A phenylalanine on a helix of an EthD family reductase from Alphaproteobacteria is the landmark of this site, and a nanobody gathers several side chains around it. Every structure and outcome here comes from computer prediction, and no binding has been measured in the laboratory.

Target: MIVVSVSYPNDPATRFDEAYYLQTHIPMVKQRWSGMGLQSVQVLRGLGTPDGGPAPMRITALLAWDSTEALGRAVEAHGAEIFGDIPNFTDGRPVMQVSEPAG

Starting nanobody: QVQLVESGGGLVQPGGSLRLSCAASGFTSPPLFINWYRQVPGQGLEWVTSITSSGGTHYADSVKGRFTVSRDNPKSTVSLQMNSLKPEDTGVYYCMAVDFNRFLSMHWGQGTQVTVSS

Backbone model:
Amino acid sequence: MIVVSVSYPNDPATRFDEAYYLQTHIPMVKQRWSGMGLQSVQVLRGLGTPDGGPAPMRITALLAWDSTEALGRAVEAHGAEIFGDIPNFTDGRPVMQVSEPAG
Amino acid sequence: QVQLVESGGGLVQPGGSLRLSCAASGFTSPPLFINWYRQVPGQGLEWVTSITSSGGTHYADSVKGRFTVSRDNPKSTVSLQMNSLKPEDTGVYYCMAVDFNRFLSMHWGQGTQVTVSS
């Protein structure tokens, strides 16, 4: 199992349409990728820092996958559509990382 | 280091044609796919087309039948043939590569200006 994190920086100069993201983009991601090794999707809304400051990331999505090979096939099959949808909810650039459980 | 460079933009009359190129370098293996986006004045960023490493192509409805994306793997280039151009196609055209070598990443070019005016 590997986890892909997709975080959107909390940059006031960028637009982020949370309603579209939650109601259209994420459901499309699930519909296209659930049969291709996507195990789960968890979306986290940034609340802030422990000292009361603004959250560095406004939204973080955690996508669990069977393997890096499954991720690669899924992105090749539907990535054009899913990455092509990004302008519909944001003009910011996500920060993405691929991780594995370590403890 | 990974680099994408767009070329082939210019001024053209409505109904004309242009051929854009995206030259990719620094990749250790072919990227999973290359996208074309355009920044249209007053409308923001719009997805135009994609071509996968296996040669599969996808098009936005607004350009289907007029635009053709193709790739030349020996030259590490992707081309966008744009026919029957309209004023609405005016914008800065960017290529973007989605790569998966060690981790998933996006790489953007600097853009090339396309202007369609009578």
């Amino acid at each position: 199992m590997i986890v892909v994190s997709v975080s959107y920086p909390n940059d006031p100069a960028t637009r982020f349409d949370e309603a579209y993201y939650l109601q259209t983009h994420i459901p499309m991601v699930k519909q296209r990728w659930s049969g291709m090794g996507l195990q789960s999707v968890q979306v986290l809304r940034g609340l802030g820092t422990p000292d009361g400051g603004p959250a560095p990331m406004r939204i973080t999505a955690l996508l669990a996958w069977d393997s890096t090979e499954a991720l690669g096939r899924a992105v090749e099959a539907h990535g054009a559509e899913i990455f092509g949808d990004i302008p519909n909810f944001t003009d910011g650039r996500p920060v993405m990382q691929v991780s594995e459980p370590a403890g | 280091q990974v680099q994408l460079v767009e070329s082939g933009g210019g001024l053209v009359q409505p109904g004309g044609s242009l051929r854009l190129s995206c030259a990719a370098s620094g990749f250790t293996s072919p990227p999973l796919f290359i996208n074309w986006y355009r920044q249209v004045p007053g409308q923001g960023l719009e997805w135009v087309t994609s071509i996968t490493s296996s040669g599969g192509t996808h098009y936005a409805d607004s350009v289907k039948g007029r635009f053709t994306v193709s790739r030349d793997n020996p030259k590490s280039t992707v081309s966008l043939q744009m026919n029957s151009l309209k004023p609405e196609d005016t914008g800065v055209y960017y290529c973007m590569a989605v790569d998966f070598n060690r981790f998933l990443s996006m790489h953007w070019g600097q853009g090339t200006q396309v202007t369609v005016s009578s």

That landmark is the target's Phe83. Residues are numbered sequentially along each chain, without an antibody numbering scheme. Each swap is made in the working design, the best so far, and judged against it.

## Design 1

The binder's Met96, in CDR3, rests against the target's Phe83. What does Met96Tyr do?

Result: The design ranks lower, and no reliable binding pose emerges. A rigid ring may not fit where flexible methionine does.

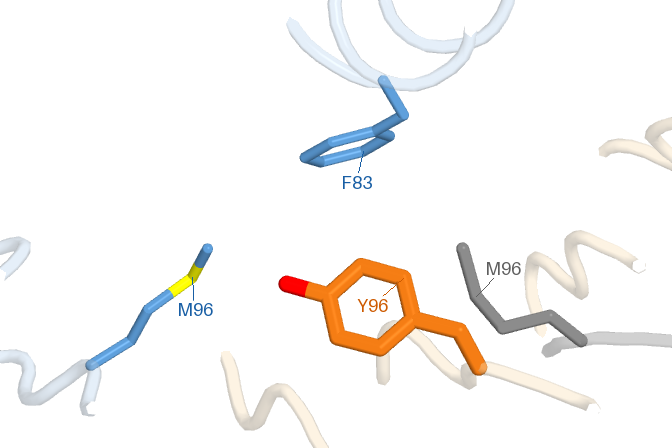
Met96Tyr near the target's Phe83 and Met96, with the old side chain gray, the new one orange and target residues blue. Only one of the repeated predictions is pictured each time, with dashes for its possible hydrogen bonds; some don't hold up in repeat predictions, and the text doesn't count them.

## Design 2

The binder's Phe33, in CDR1, covers the target's Val75, Gly79, Ala80 and Phe83. How does Phe33Val fare?

Result: The calculation disfavors it, leaving the pose uncertain. Valine is hydrophobic but probably too short to span this helical patch.

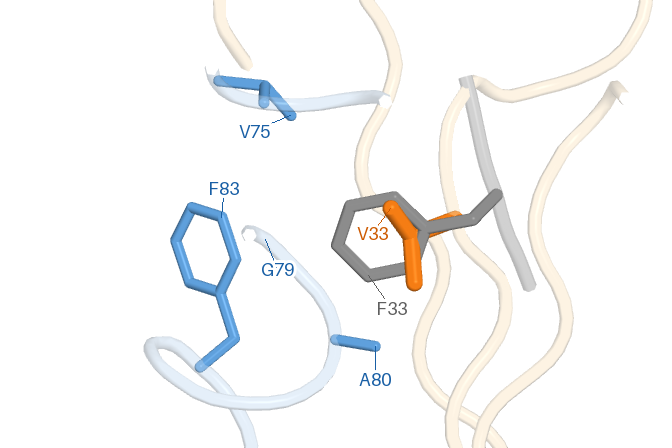
Phe33Val with the target's Val75, Gly79, Ala80 and Phe83.

## Design 3

The binder's Ser50, in CDR2, just grazes the target's Ala80. What follows from Ser50Lys?

Result: The swap is predicted to be severely damaging, with no dependable pose. A long, charged side chain may lack both room and water here.

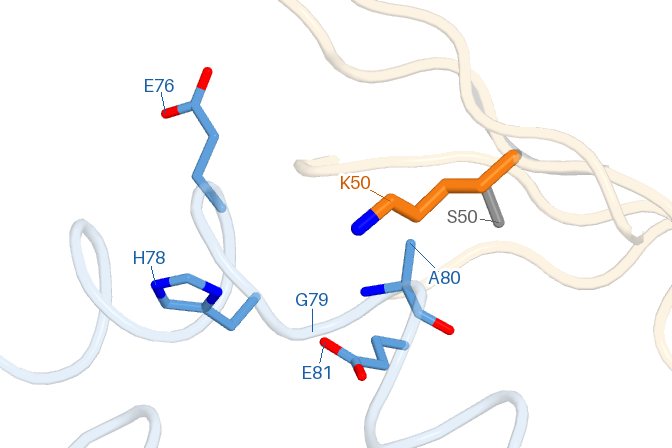
Ser50Lys overlaid on the earlier pose, near the target's Gly79, Ala80 and Glu81.

## Design 4

Phe33Tyr adds a hydroxyl to the binder's ring over the target's Val75, Gly79, Ala80 and Phe83. What is the effect?

Result: It ranks lower and cannot be placed with confidence. The enlarged ring may crowd the helix.

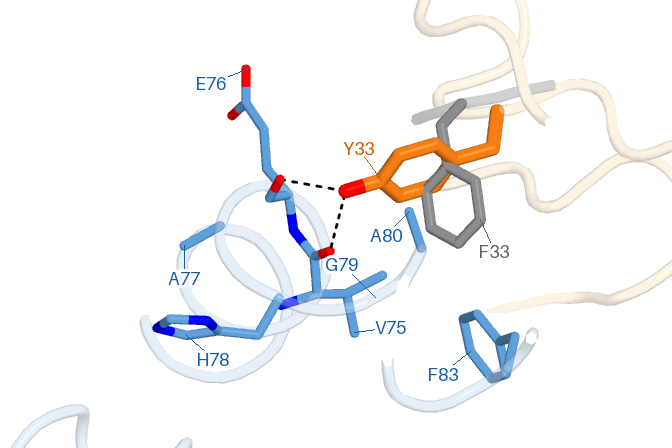
Phe33Tyr beside the target's Val75 through Ala80, and Phe83.

## Design 5

Phe33Thr replaces the same ring, beside the target's Phe83, with a small, branched alcohol. How does it compare?

Result: This design is disfavored, and its pose is unresolved. Threonine likely shares valine's limited reach.

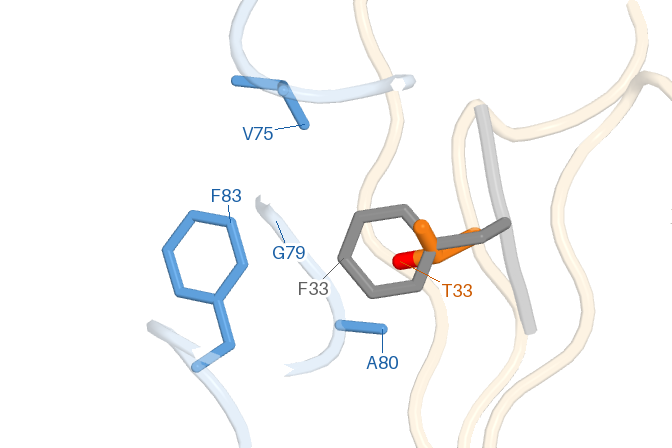
Phe33Thr with the target's Val75, Gly79, Ala80 and Phe83.

## Design 6

What happens when Phe33Gln puts a flexible amide in place of the ring covering that target patch?

Result: The swap is predicted to be tolerated, ranking about level, and is not kept. Gln33 touches the target's Gly79 and hydrogen bonds to the Ala80 backbone, while the binder's Thr52 gains packing and a hydrogen bond with the target's Glu76. These gains may offset lost contacts, including those of the binder's Phe103 with target Val98 and the binder's Leu104 with target Val75.

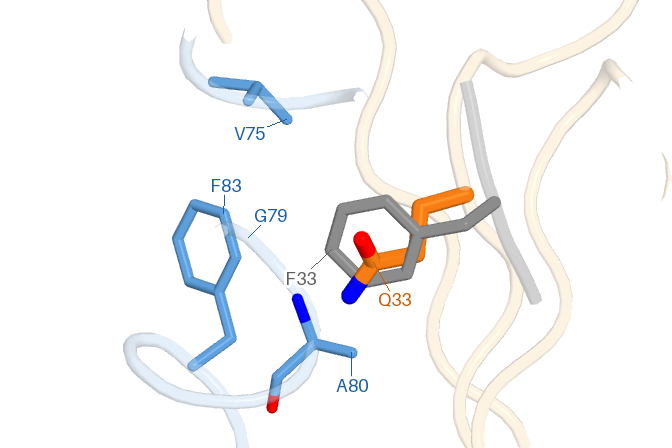
Phe33Gln with the target's Val75, Gly79, Ala80 and Phe83.

## Design 7

Ser50Arg changes the binder's serine at the edge of the target's Ala80. How does arginine do?

Result: It ranks far lower, without a trustworthy pose. As with lysine, length or positive charge could be responsible, and these designs cannot separate the two.

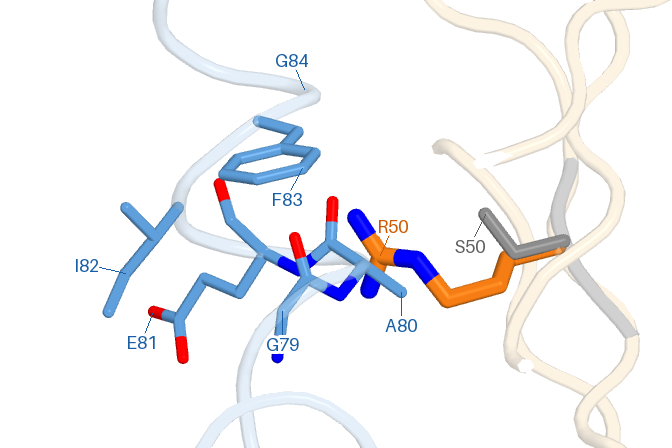
Ser50Arg overlaid on the earlier pose, near the target's Gly79 through Gly84.

## Design 8

The binder's Thr52, in CDR2, only brushes the target's Glu76. What comes of Thr52Phe?

Result: The calculation disfavors it and settles on no clear pose. A bulky ring might disturb the hydrogen bonds from the binder's neighboring Ser53 and Ser54 to Glu76.

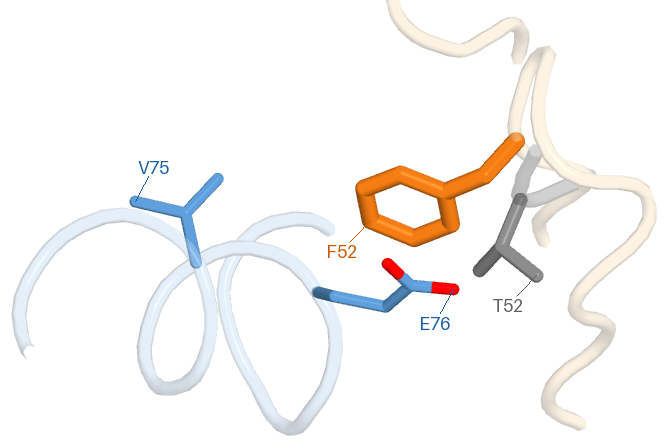
Thr52Phe near the target's Val75 and Glu76.

## Design 9

Phe33Ser trades the binder's ring over the target's Val75, Gly79, Ala80 and Phe83 for a small hydroxyl group. Where does it rank?

Result: It ranks lower, with the pose in doubt. Serine presumably leaves the patch uncovered.

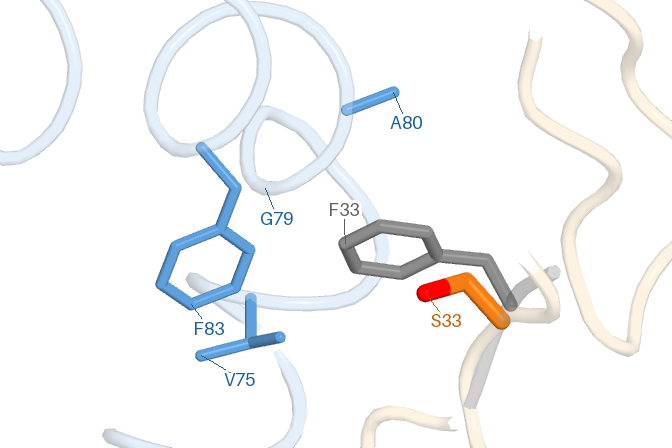
Phe33Ser with the target's Val75, Gly79, Ala80 and Phe83.

## Design 10

The binder's Met106, in CDR3, nestles among the target's Phe83, Pro94 and Met96. What does Met106Phe change?

Result: It is predicted to be damaging, and no convincing pose appears. This nook may need a side chain that can bend.

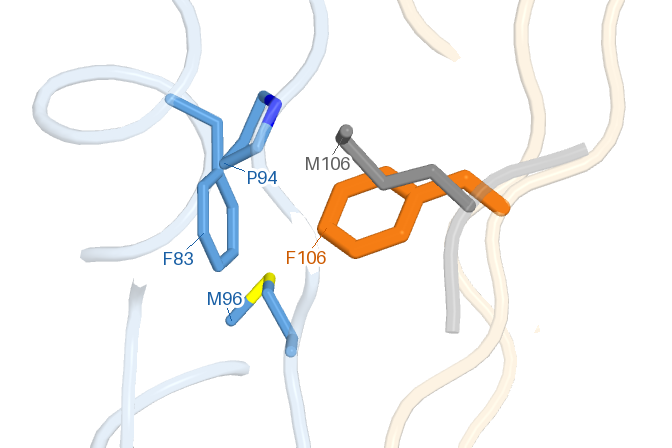
Met106Phe among the target's Phe83, Pro94 and Met96.

## Design 11

Phe33Leu puts an aliphatic side chain where the ring meets the target's Val75, Gly79, Ala80 and Phe83. How does it fare?

Result: The calculation favors it, and it becomes the working design. Leu33 keeps the contacts with Gly79, Ala80 and Phe83, although both it and the binder's Leu104 lose Val75. Leucine plausibly fits better, reaching farther than valine with less bulk than a ring.

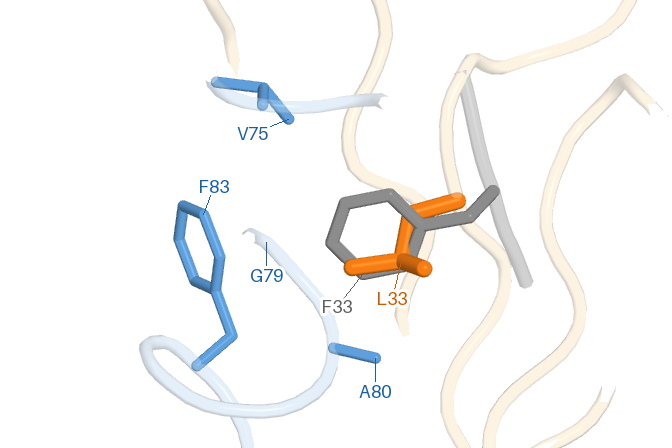
Phe33Leu with the target's Val75, Gly79, Ala80 and Phe83.

## Design 12

The binder's His58, in CDR2, leans on the target's Ala80. What is the effect of His58Tyr?

Result: The ranking is essentially unchanged, so histidine stays. Tyr58 also meets Ala80, suggesting that either ring can cover its methyl group.

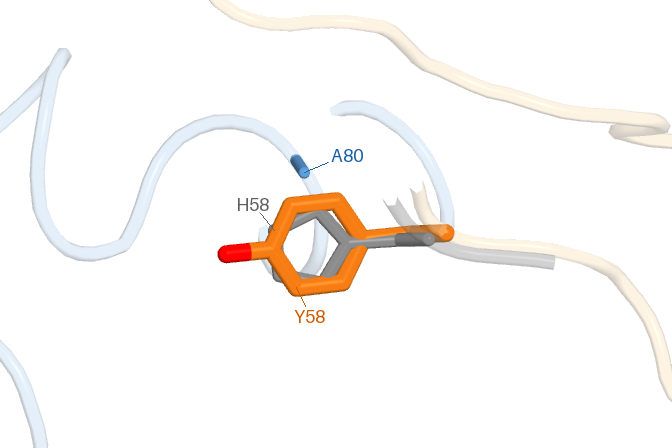
His58Tyr beside the target's Ala80.

## Design 13

The binder's Leu33 lies against the target's Gly79, Ala80 and Phe83. What does Leu33Glu do?

Result: The swap is strongly disfavored. Glu33 makes only glancing contact with those residues and Val75. Its charge is probably costly on a nonpolar patch, given that neutral glutamine was tolerated in place of phenylalanine.

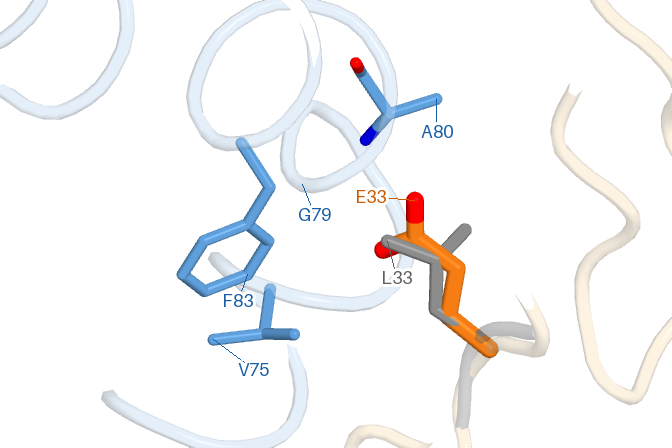
Leu33Glu with the target's Val75, Gly79, Ala80 and Phe83.

## Design 14

The binder's Leu104, in CDR3, now touches the target's Leu71 and Met96. How does Leu104Val compare?

Result: It is predicted to be tolerated, with no gain, and is not adopted. Val104 only skims the target's Met96, so close packing here may contribute little.

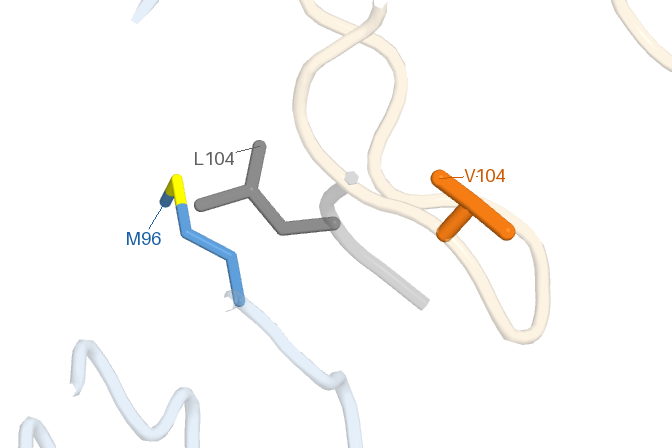
Leu104Val near the target's Met96, with the old binder overlaid on the new pose.

## Design 15

The binder's Phe100, in CDR3, now sits against the target's Thr68, Leu71 and Gly72. What follows from Phe100Met?

Result: The swap is predicted to be advantageous and joins Leu33 in the working design. Met100 touches the same residues, so the contacts alone do not explain the gain. A flexible chain may follow the helix surface more comfortably.

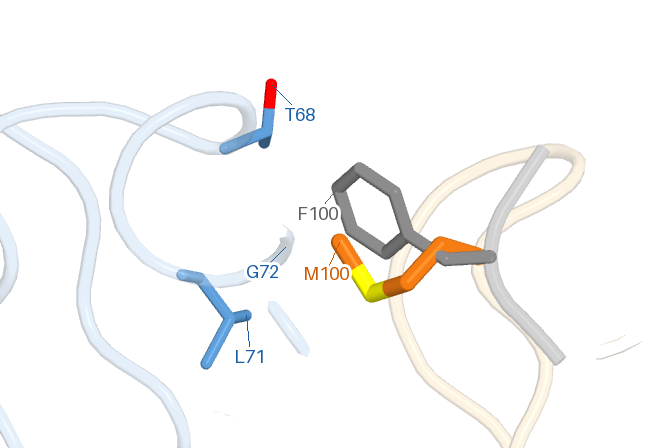
Phe100Met with the target's Thr68, Leu71 and Gly72.

## Design 16

With Met100 in place, the binder's His58 still meets the target's Ala80. How does His58Tyr fare in this setting?

Result: Again it ranks about the same and is set aside. Tyrosine keeps the Ala80 contact and apparently adds nothing.

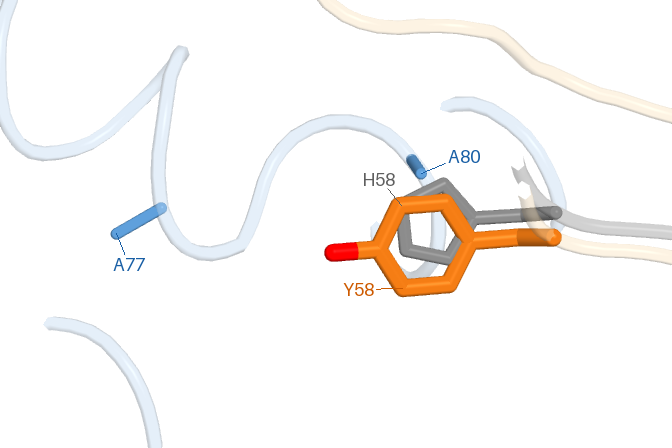
His58Tyr near the target's Ala77 and Ala80.

## Design 17

The binder's Ser53, in CDR2, hydrogen bonds to the target's Glu76. What happens with Ser53Ile?

Result: The calculation shows no real preference, and serine remains. Ile53 rests against Glu76 instead, so packing may compensate for the lost bond.

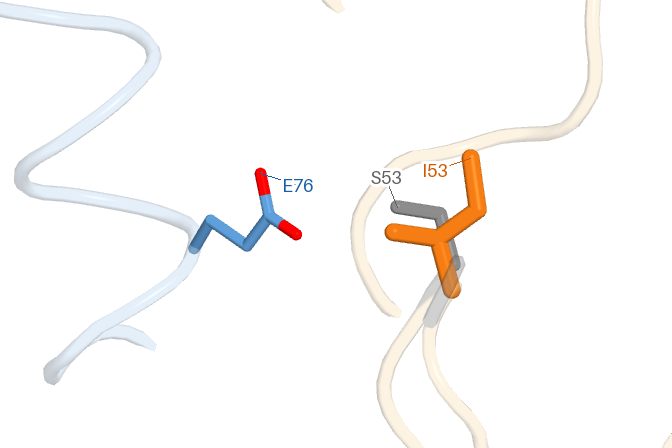
Ser53Ile beside the target's Glu76.

## Design 18

The binder's Val98, in CDR3, presses on the target's Phe83. What does Val98Ile bring?

Result: It ranks about level and is not carried forward. Ile98 keeps the Phe83 contact, and its extra carbon seems to fit without helping.

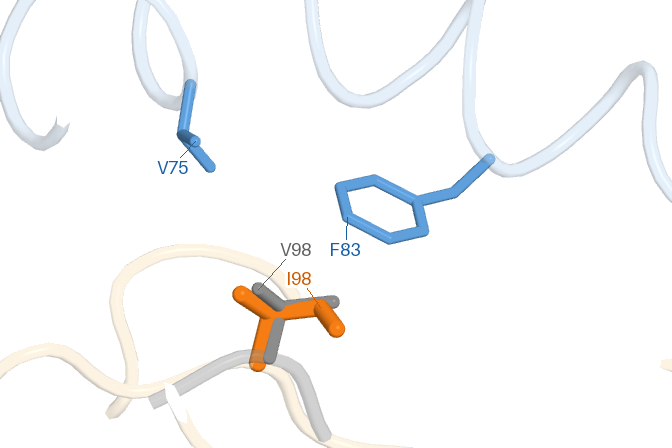
Val98Ile near the target's Val75 and Phe83.

## Design 19

The binder's Leu33 still covers the target's Gly79, Ala80 and Phe83. How does Leu33Glu do alongside Met100?

Result: It ranks lower, so leucine stays. Glu33 touches Gly79 and is modelled with a hydrogen bond to the Ala80 backbone, but loses Phe83, and the binder's Ser53 loses its bond to the target's Glu76. The new polar contact probably cannot repay the lost packing and the cost of burying a charge.

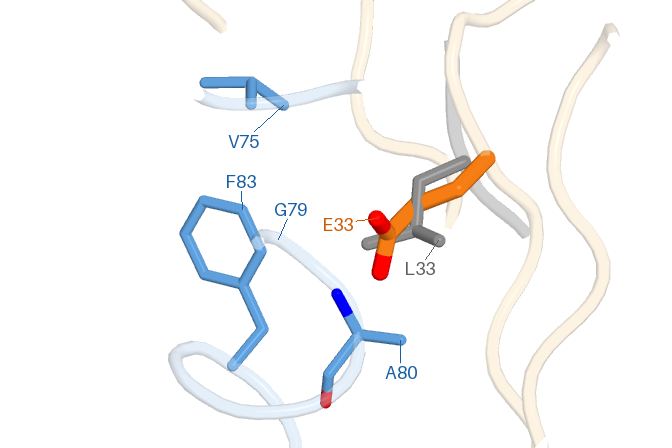
Leu33Glu with the target's Val75, Gly79, Ala80 and Phe83.

## What the target wants

The best design carries Phe33Leu/Phe100Met. It ranks far higher than the starting nanobody, and its interface is predicted with confidence.

Final nanobody: QVQLVESGGGLVQPGGSLRLSCAASGFTSPPLLINWYRQVPGQGLEWVTSITSSGGTHYADSVKGRFTVSRDNPKSTVSLQMNSLKPEDTGVYYCMAVDMNRFLSMHWGQGTQVTVSS

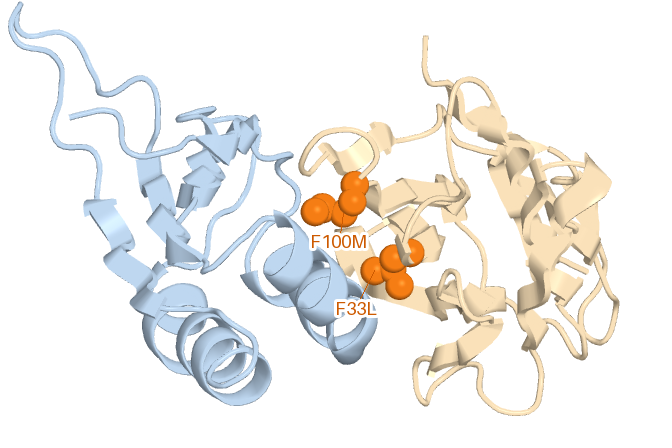
The final complex, with the target pale blue, the binder pale orange and the changed side chains as orange spheres.

The predictions favor moderately sized hydrophobic side chains on the target's helical surface. The binder's Leu33, Val98 and Met106 surround the target's Phe83, while Met100 covers the target's Thr68, Leu71 and Gly72. In CDR2, Ser53 and Ser54 hydrogen bond to the target's Glu76, and Ser50 and His58 meet its Ala80.

The binder's framework also takes part, though no swap tests it. Tyr37 hydrogen bonds to the target's Phe83 backbone, Leu45 meets its Pro87 and Asp91, Trp47 its Gly84, and Trp108 its Arg93.

On the binder, the calculation tolerates Ile53, Tyr58, Ile98 and Val104. It disfavors short side chains, tyrosine or glutamate at 33, long positive side chains at 50, and the aromatic rings tried at 52, 96 and 106.